# Mutations in an antibody Fv against a DUF6922 protein

The target is a DUF6922 domain-containing protein from Bacteroidota.

Target sequence: MDLTLRPNLFWDVDVQTIDLQKHKTSVIERIVTRGRWTEFLEILQFYGKPTVKEVMLNARWLDKRTLAFCSAIFNTPSSEFRCYKLAQLNPEHWDY

Starting Fv, numbered sequentially along each chain (H: marks heavy, L: marks light, and target residues have no prefix): VH: EVTLKESGPALVKPTQTLTLTCTFSGFSLDNPTLAIGWIRQPPGKALEWLANINYEDWEQYNPSLKNRLTISKDTSKNQVVLTMTNMDPVDTATYYCARLREHYVDVWGQGTMVTVSS VL: DIQMTQSPSSLSASVGDRVTITCLASEDLDGQLAWYQQKPGKAPKLLIYAASNLQSGVPSRFSGSGSGTDYTLTISSLQPEDFATYYCQQNYNGRLTFGGGTKVEIK

Predicted complex (target, then binder):
């Protein structure tokens, strides 16, 4: 079973070297943050919703839009996300 | 304020290993849109990408130099380290630390000149 | 690897001239192309990202265009501070490659 990975989503890695199991955190975070809705549905089917939720819960940084999306889609308060907790401790690191 | 500063030796003898350190400030590598890399420029020549490392320690190397390069990071020190083995006079260049924002280098360090000679 | 062919390698121009620099990629970049300016003894500086987007703080006389394999940097009215070397760069596939550079000199 393969995912279709658009190269332009992965500026920091060679898409030909991606191992979908070893690198699942980067794949999931990138698709949830930058991917199309159809790509999001594909990773839910490929990895399973619990795995995708766990990855996003443990992401150290999410932009406000992505955090709101994850909070809604996973029915989970934003305050339970690691990125939210880290932003409370170090707000200057998240100022863009 | 975002800054990148390269440090390391200015002179290296052939066959020795070069170690360069980039100390960065003003941003976090926890941000998945960012990566830190190294790009070099021989005198009077074009820019050549060497390596980068992202928030999950995923390393990427220029295939022509892959066997000679190692990149690592220490987020507790805000540092990224490049090691290049078996230096040769053709590796004489200015070495830049670079921050990638997604596909593009948006911040460059000042650069450090490394000369490889006997 | 994606090869970047930049032309011309050098050009001479006067203040006020319109300058055009081209960059050809060996593969379709889907618009993932940047332009950098480098002055002697200095680090490069990002001018244009995603083919046509002007980086913050870059004067509006700079513009980028193109798609697929063909890209262009234009300086609409050359200023004294614009005499420099210009590089195109792609990172469509995670492997950065740069053009050979175009040196813009005073005529």
């Amino acid at each position: 079973m393969d995912l279709t990975l658009r190269p332009n989503l992965f500026w920091d890695v060679d898409v030909q070297t991606i191992d979908l199991q070893k690198h699942k955190t980067s794949v999931i975070e990138r698709i949830v943050t930058r991917g199309r809705w159809t790509e999001f549905l594909e990773i839910l089917q490929f990895y399973g919703k619990p795995t995708v939720k766990e990855v996003m819960l443990n992401a150290r940084w999410l932009d406000k839009r992505t955090l709101a999306f994850c909070s809604a889609i996973f029915n989970t308060p934003s305050s339970e996300f690691r990125c939210y907790k880290l932003a409370q401790l170090n707000p200057e690191h998240w100022d863009y | 304020e975002v800054t990148l500063k390269e440090s390391g030796p200015a002179l290296v003898k052939p066959t020795q290993t070069l170690t360069l350190t980039c100390t960065f400030s003003g941003f976090s590598l926890d941000n998945p849109t960012l990566a830190i890399g190294w790009i070099r420029q021989p005198p009077g020549k074009a820019l050549e990408w060497l390596a980068n490392i992202n928030y999950e320690d995923w390393e990427q190397y220029n295939p022509s130099l892959k066997n000679r390069l190692t990149i690592s990071k220490d987020t507790s020190k805000n540092q990224v380290v490049l090691t290049m083995t078996n230096m040769d006079p053709v590796d004489t260049a200015t070495y830049y630390c670079a921050r990638l924002r997604e596909h593009y280098v948006d911040v460059w360090g000042q650069g450090t000149m490394v000369t490889v000679s006997s | 690897d994606i090869q970047m062919t930049q032309s011309p390698s050098s050009l001479s121009a006067s203040v006020g001239d319109r300058v055009t620099i081209t960059c050809l990629a060996s593969e379709d970049l889907d618009g993932q192309l940047a332009w950098y300016q480098q002055k002697p003894g200095k680090a490069p500086k990002l001018l244009i990202y995603a083919a046509s987007n002007l980086q913050s703080g870059v004067p509006s006389r700079f513009s980028g265009s193109g798609s697929g394999t063909d890209y262009t940097l234009t300086i609409s009215s050359l200023q004294p501070e614009d005499f420099a070397t210009y590089y195109c760069q792609q990172n469509y596939n995670g492997r950065l490659t740069f053009g050979g550079g175009t040196k813009v000199e005073i005529k």

All structures and effects described here are computational predictions, assessed at the binding interface, and none is measured.

## Candidate 1. H:arginine 101 to histidine

In the starting design, our first lead, H:Arg101 of CDR-H3 rests against target Tyr96. The mutation to histidine is predicted to spare affinity for the target. Histidine makes no stable target contact, so the Tyr96 contact seems dispensable. The lead is unchanged.

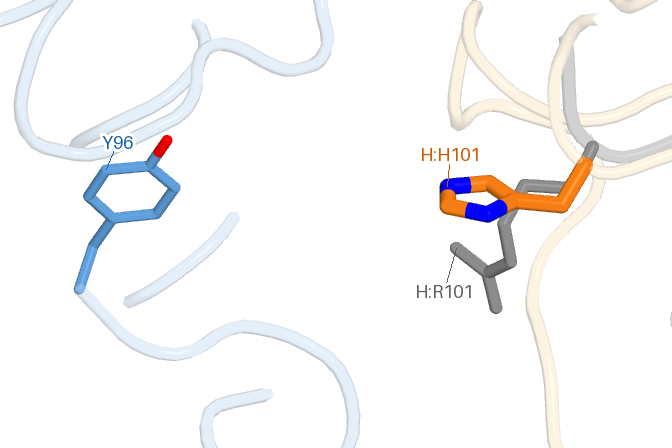
H:arginine 101 to histidine near target Tyr96, with the old side chain in gray, the new one in orange and the target in blue. The close-ups each come from a single predicted structure, whose polar contacts are dashed; the text counts only contacts that most of the models share.

## Candidate 2. H:asparagine 31 to serine

H:Asn31 in CDR-H1 lies against Trp61 and hydrogen-bonds to Tyr96. The serine substitution is neutral with respect to predicted affinity, and is not kept. Serine retains Trp61 but loses the hydrogen bond. New packing may compensate: H:Thr33 meets Trp61, while H:Ala35 and H:Leu100 meet Trp11.

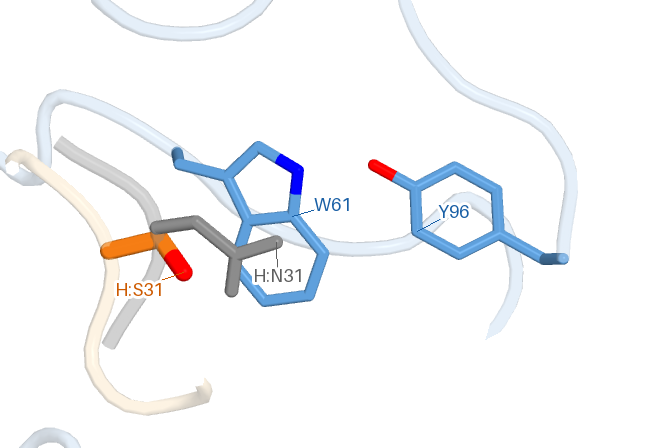
H:asparagine 31 to serine, with target Trp61 and Tyr96.

## Candidate 3. H:glutamine 60 to isoleucine

H:Gln60 in CDR-H2 touches Val13 and hydrogen-bonds to its backbone. The computed effect of isoleucine on binding is neutral. It contacts Val13 and Asp14, while H:Trp58 loses Ser26. Nonpolar packing plausibly stands in for the hydrogen bond. Glutamine stays.

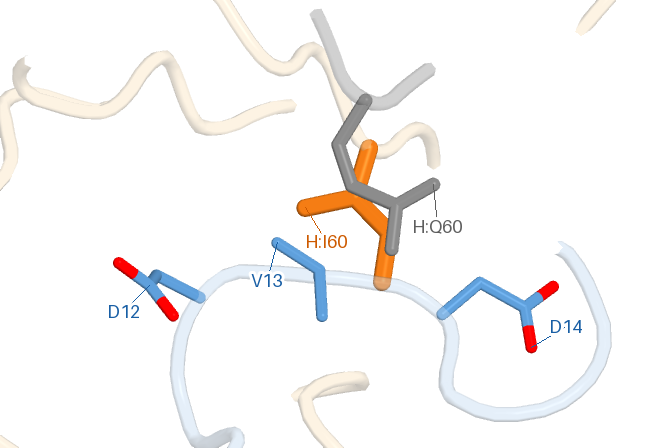
H:glutamine 60 to isoleucine, beside target Asp12, Val13 and Asp14.

## Candidate 4. H:proline 32 to leucine

H:Pro32 in CDR-H1 sits against Trp61. The leucine variant is modelled as a better binder than the current lead, and replaces it.

Leucine trades Trp61 for the helical residues Glu29, Arg30 and Thr33, probably because its longer side chain can reach across them. Elsewhere, H:Ala35 and H:Leu100 settle against Trp11, and H:Asn52 hydrogen-bonds to the Asp12 backbone. These gains apparently outweigh the loss of the salt bridge between H:Asp30 and Arg60.

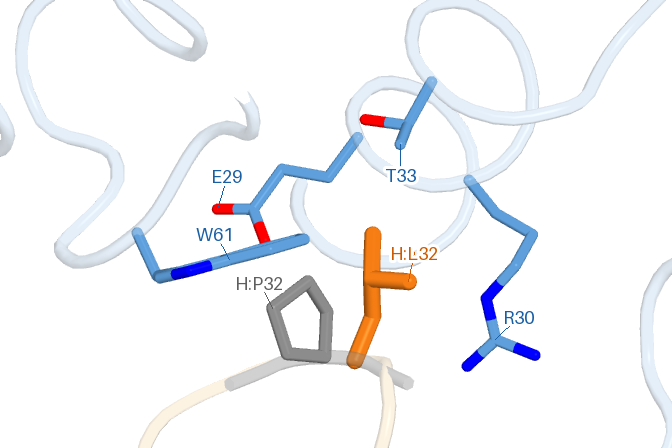
H:proline 32 to leucine, with target Glu29, Arg30, Thr33 and Trp61.

## Candidate 5. H:threonine 33 to serine

H:Thr33 in CDR-H1 contacts Trp61 in the current lead. The thing to know about serine here is that it weakens the predicted interaction. It touches Tyr96 instead, suggesting that threonine's methyl group helps seat the loop against the tryptophan. Threonine stays.

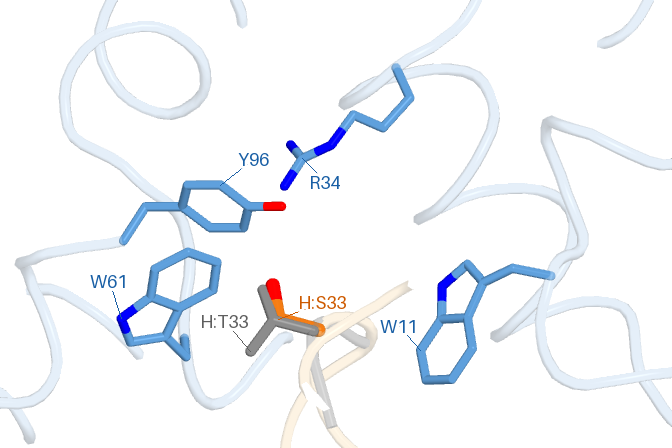
H:threonine 33 to serine, among target Trp11, Arg34, Trp61 and Tyr96.

## Candidate 6. H:tyrosine 55 to serine

H:Tyr55 in CDR-H2 hydrogen-bonds to Glu29. The mutation to serine compromises predicted affinity and is dropped. Serine also has a hydroxyl, but is probably too short to deliver it, and finds no lasting partner. H:Leu32 loses Arg30 and H:Ala35 loses Trp11, although the salt bridge to Arg60 returns.

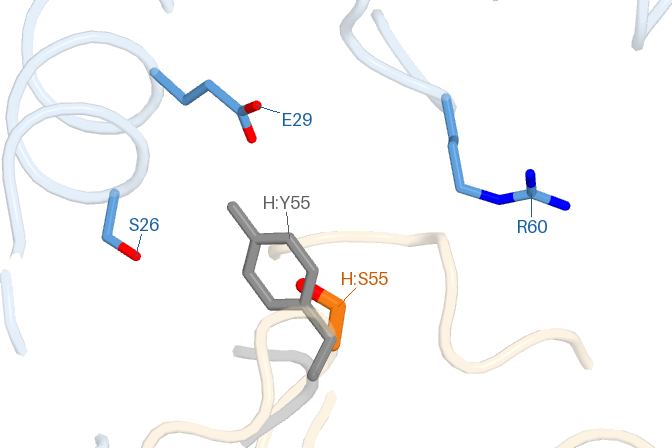
H:tyrosine 55 to serine, with target Ser26, Glu29 and Arg60.

## Candidate 7. H:leucine 32 to valine

H:Leu32 spans target Glu29, Arg30 and Thr33. The valine substitution reduces computed affinity, so leucine stays. Valine touches Thr33 and Trp61, and its backbone hydrogen-bonds to Arg30, but H:Ala35 and H:Leu100 leave Trp11. Like proline, valine seems to lack the reach to cover the helix.

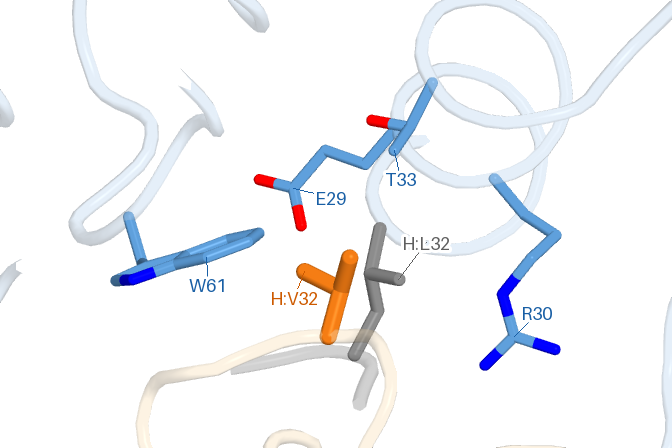
H:leucine 32 to valine, with target Glu29, Arg30, Thr33 and Trp61.

## Candidate 8. H:glutamate 56 to arginine

H:Glu56 in CDR-H2 hydrogen-bonds to Ser26 and lies close to Glu29. The predicted effect of arginine on binding is positive, and this candidate becomes the current lead.

Arginine forms a salt bridge with Glu29, so the likely gain is that repulsion between two acids gives way to attraction. H:Asp30 also regains its salt bridge with Arg60, and the H:Leu32 backbone hydrogen-bonds to Arg30.

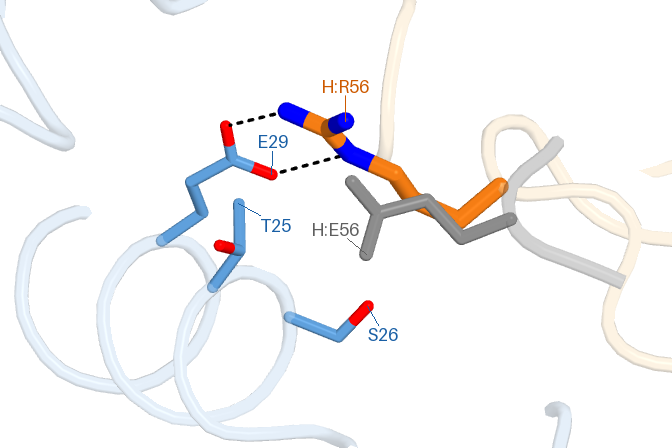
H:glutamate 56 to arginine, beside target Thr25, Ser26 and Glu29.

## Candidate 9. H:leucine 34 to aspartate

H:Leu34 in CDR-H1 only grazes Trp11. The aspartate variant is expected to be a worse binder than the current lead, and is set aside. Aspartate has no consistent target contact, and H:Ala35 and H:Leu100 lose Trp11. Leucine may support the loop's shape in a way that a short, charged side chain cannot.

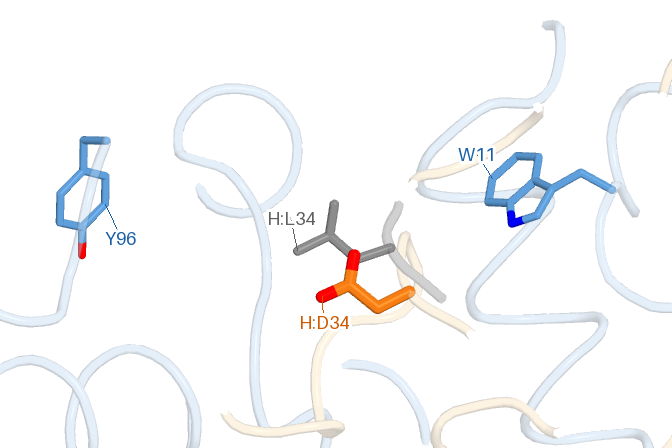
H:leucine 34 to aspartate, with target Trp11 and Tyr96.

## Candidate 10. H:arginine 56 to asparagine

H:Arg56 pairs with Glu29. Asparagine here weakens the modelled interaction with the target. It hydrogen-bonds to Ser26, but the salt bridge is gone and H:Leu32 loses Glu29 and Arg30. This suggests that the positive charge contributes beyond merely removing an acid. Arginine stays.

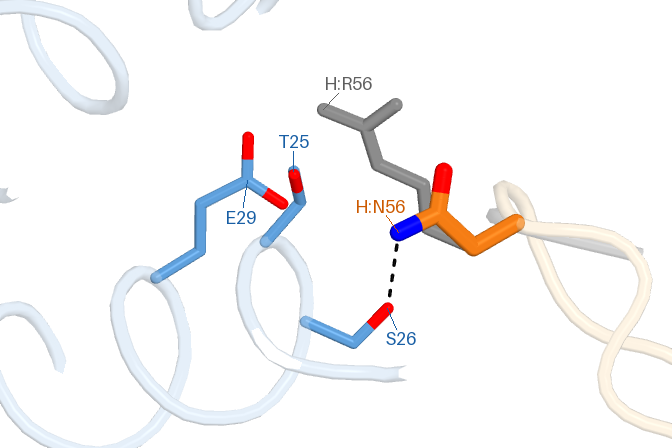
H:arginine 56 to asparagine, beside target Thr25, Ser26 and Glu29.

## Candidate 11. H:arginine 101 to histidine

In the current lead, H:Arg101 rests on Tyr96 and hydrogen-bonds to its backbone. The mutation to histidine boosts predicted affinity and is carried forward.

Histidine itself holds no stable contact, but CDR-L3 engages differently: L:Tyr92 moves from Asn8 to Pro7, L:Asn93 meets Asp14, and L:Gly94 forms a backbone-to-backbone hydrogen bond with Trp11. The benefit is therefore probably indirect. The same mutation is neutral in candidate 1, so its effect appears to depend on the surrounding sequence.

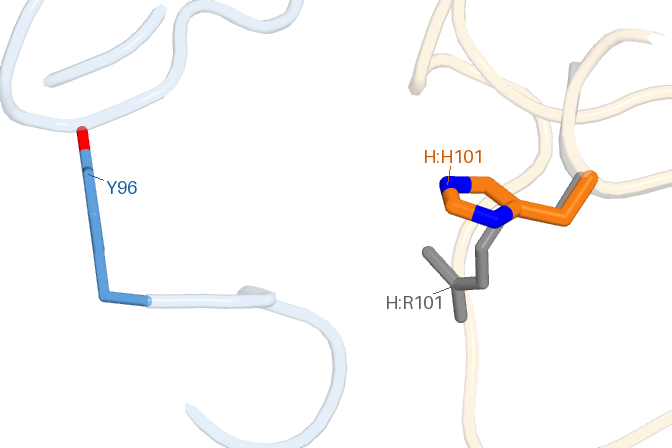
H:arginine 101 to histidine, near target Tyr96.

## Candidate 12. H:serine 28 to lysine

H:Ser28 in CDR-H1 just brushes His93. The lysine substitution reduces expected affinity and is not kept. Lysine only skims Tyr96, while H:Asp30 loses Arg60 and H:Glu102 loses Trp11. These losses may reflect a disturbed loop, and seem to outweigh extra packing by H:Trp58.

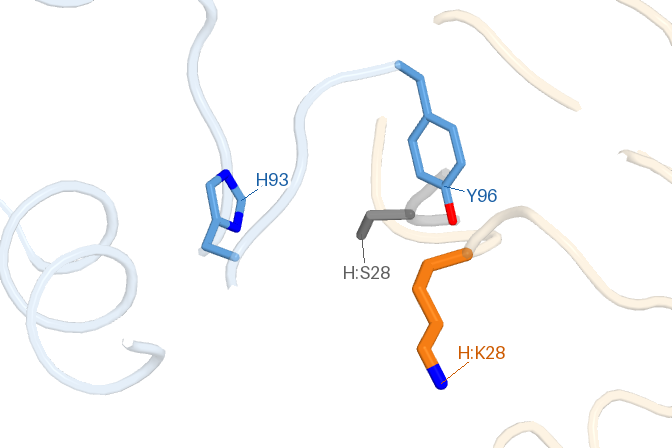
H:serine 28 to lysine, with target His93 and Tyr96.

## Candidate 13. H:glycine 26 to arginine

H:Gly26 in CDR-H1 has no regular contact with the target. The computed effect of arginine on binding is neutral, and glycine stays. Arginine does form a salt bridge with Glu92, but at the interface edge this may only repay the cost of shedding water and ordering a flexible side chain.

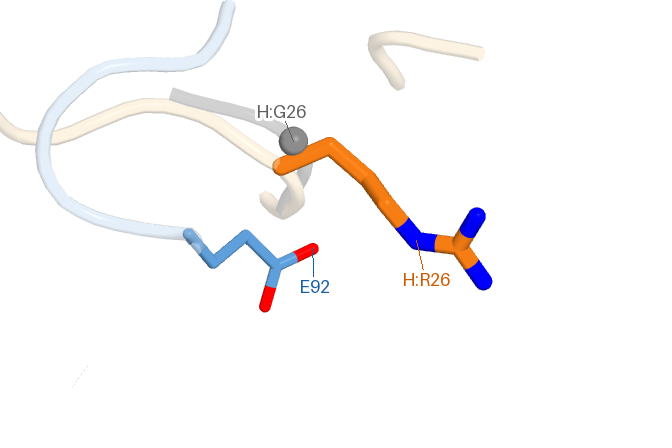
H:glycine 26 to arginine, near target Glu92.

## Candidate 14. L:asparagine 93 to arginine

L:Asn93 in CDR-L3 lies against Val13 and Asp14. The arginine variant is predicted to bind less well than the current lead, and is dropped. Arginine touches Pro7 instead of pairing with Asp14. H:Leu32 loses its packing against Arg30, and H:Ala35 and H:Leu100 lose Trp11, suggesting that the added bulk shifts the fit.

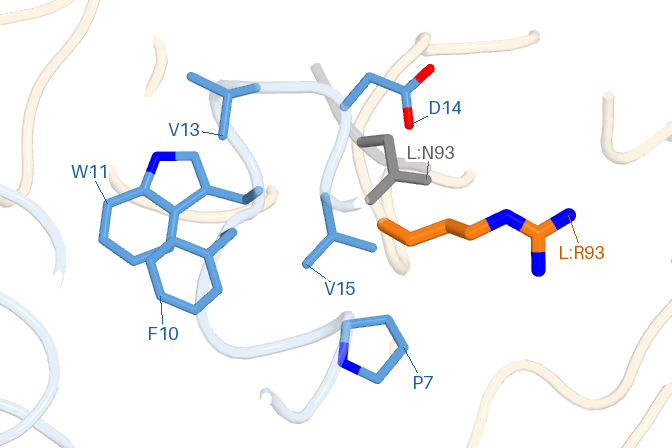
L:asparagine 93 to arginine, with target residues including Pro7, Trp11, Val13 and Asp14.

## Candidate 15. H:tyrosine 55 to arginine

H:Tyr55 still hydrogen-bonds to Glu29. The thing to know about arginine here is that it greatly weakens the predicted interaction. It forms a salt bridge with Glu29, yet H:Leu32 no longer rests against Arg30, and H:Ala35 and H:Leu100 leave Trp11. It may compete with neighbouring H:Arg56 for the same acid. Since serine also fares worse, tyrosine's ring and reach probably both matter. Tyrosine stays.

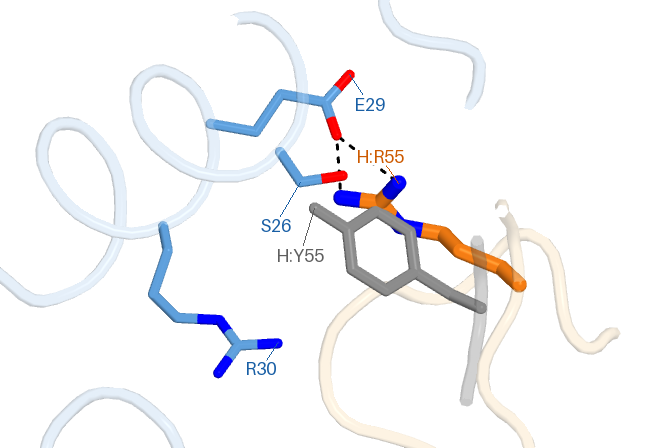
H:tyrosine 55 to arginine, with target Ser26, Glu29 and Arg30.

## Candidate 16. H:arginine 56 to glutamate

H:Arg56 holds its salt bridge with Glu29. The mutation back to glutamate severely compromises computed affinity and is rejected. The Ser26 hydrogen bond returns, but two negative charges again sit close together, and the salt bridge from H:Asp30 to Arg60 breaks. Charge complementarity is the simplest explanation for arginine outperforming both glutamate and asparagine.

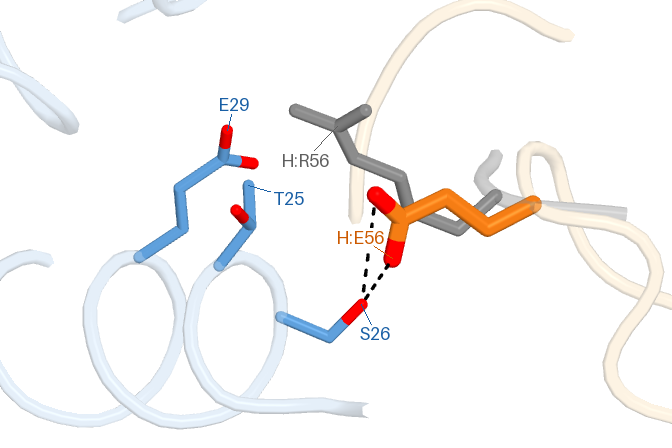
H:arginine 56 to glutamate, beside target Thr25, Ser26 and Glu29.

## Candidate 17. H:serine 28 to threonine

H:Ser28 makes only glancing contact with His93. The threonine substitution reduces predicted affinity, so serine stays. Threonine has no settled target contact, while H:Glu102 loses Trp11, L:Tyr92 loses Pro7 and L:Asn93 loses Asp14. Local contacts do not explain this, though the lysine result also suggests a preference for a small residue.

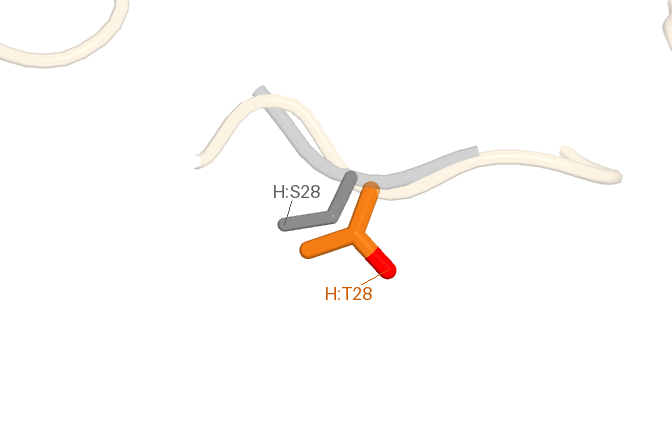
H:serine 28 to threonine, with the old binder overlaid on the new pose and no target residue close enough to draw.

## Candidate 18. H:asparagine 31 to serine

H:Asn31 now contacts only Trp61. The modelled effect of serine on binding is negative, and asparagine stays. Serine keeps Trp61, but H:Glu102 parts from Trp11, L:Tyr92 from Pro7 and L:Asn93 from Asp14. The mutation is neutral in candidate 2, so the cost may come from unsettling this lead's particular fit.

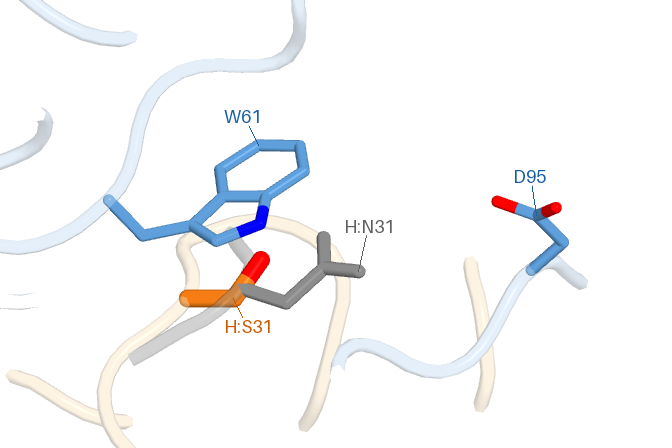
H:asparagine 31 to serine, with target Trp61 and Asp95.

## The final lead

The best design overall is candidate 11, which combines H:proline 32 to leucine, H:glutamate 56 to arginine and H:arginine 101 to histidine. It is predicted to bind far better than the starting Fv, and its interface is modelled with confidence.

Final sequence: VH: EVTLKESGPALVKPTQTLTLTCTFSGFSLDNLTLAIGWIRQPPGKALEWLANINYRDWEQYNPSLKNRLTISKDTSKNQVVLTMTNMDPVDTATYYCARLHEHYVDVWGQGTMVTVSS VL: DIQMTQSPSSLSASVGDRVTITCLASEDLDGQLAWYQQKPGKAPKLLIYAASNLQSGVPSRFSGSGSGTDYTLTISSLQPEDFATYYCQQNYNGRLTFGGGTKVEIK

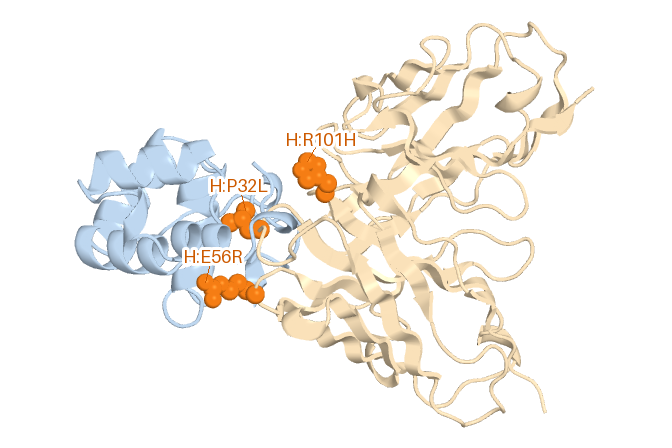
The whole final complex, with the target in pale blue, the binder in pale orange and side chains that differ from the start as orange spheres.

## What this target wants from a binder

The predictions favor three kinds of side chain around the helix bearing Glu29: a long nonpolar one at H:Leu32, an aromatic hydrogen-bond donor at H:Tyr55 and a positive charge at H:Arg56. With these present, they prefer histidine to arginine at H:101.

Target Trp11 is a second focus, surrounded by H:Ala35, H:Leu100, H:Glu102 and H:His103, with L:Gly94 bonding to its backbone. H:Trp58 covers Val13, Ile18 and His23, while the acids H:Asp30 and H:Glu102 pair with Arg60 and Arg34. These positions are not varied, so their importance is inferred from contacts alone.

The predictions disfavor an acid at H:56 and arginine at H:55 most strongly. They also argue against smaller side chains at H:31, H:32, H:33 and H:55 in the final lead, larger ones at H:28 and L:93, and aspartate at H:34. An added salt bridge is not enough by itself: the favored one replaces a likely repulsion and preserves the packing on the helix and Trp11.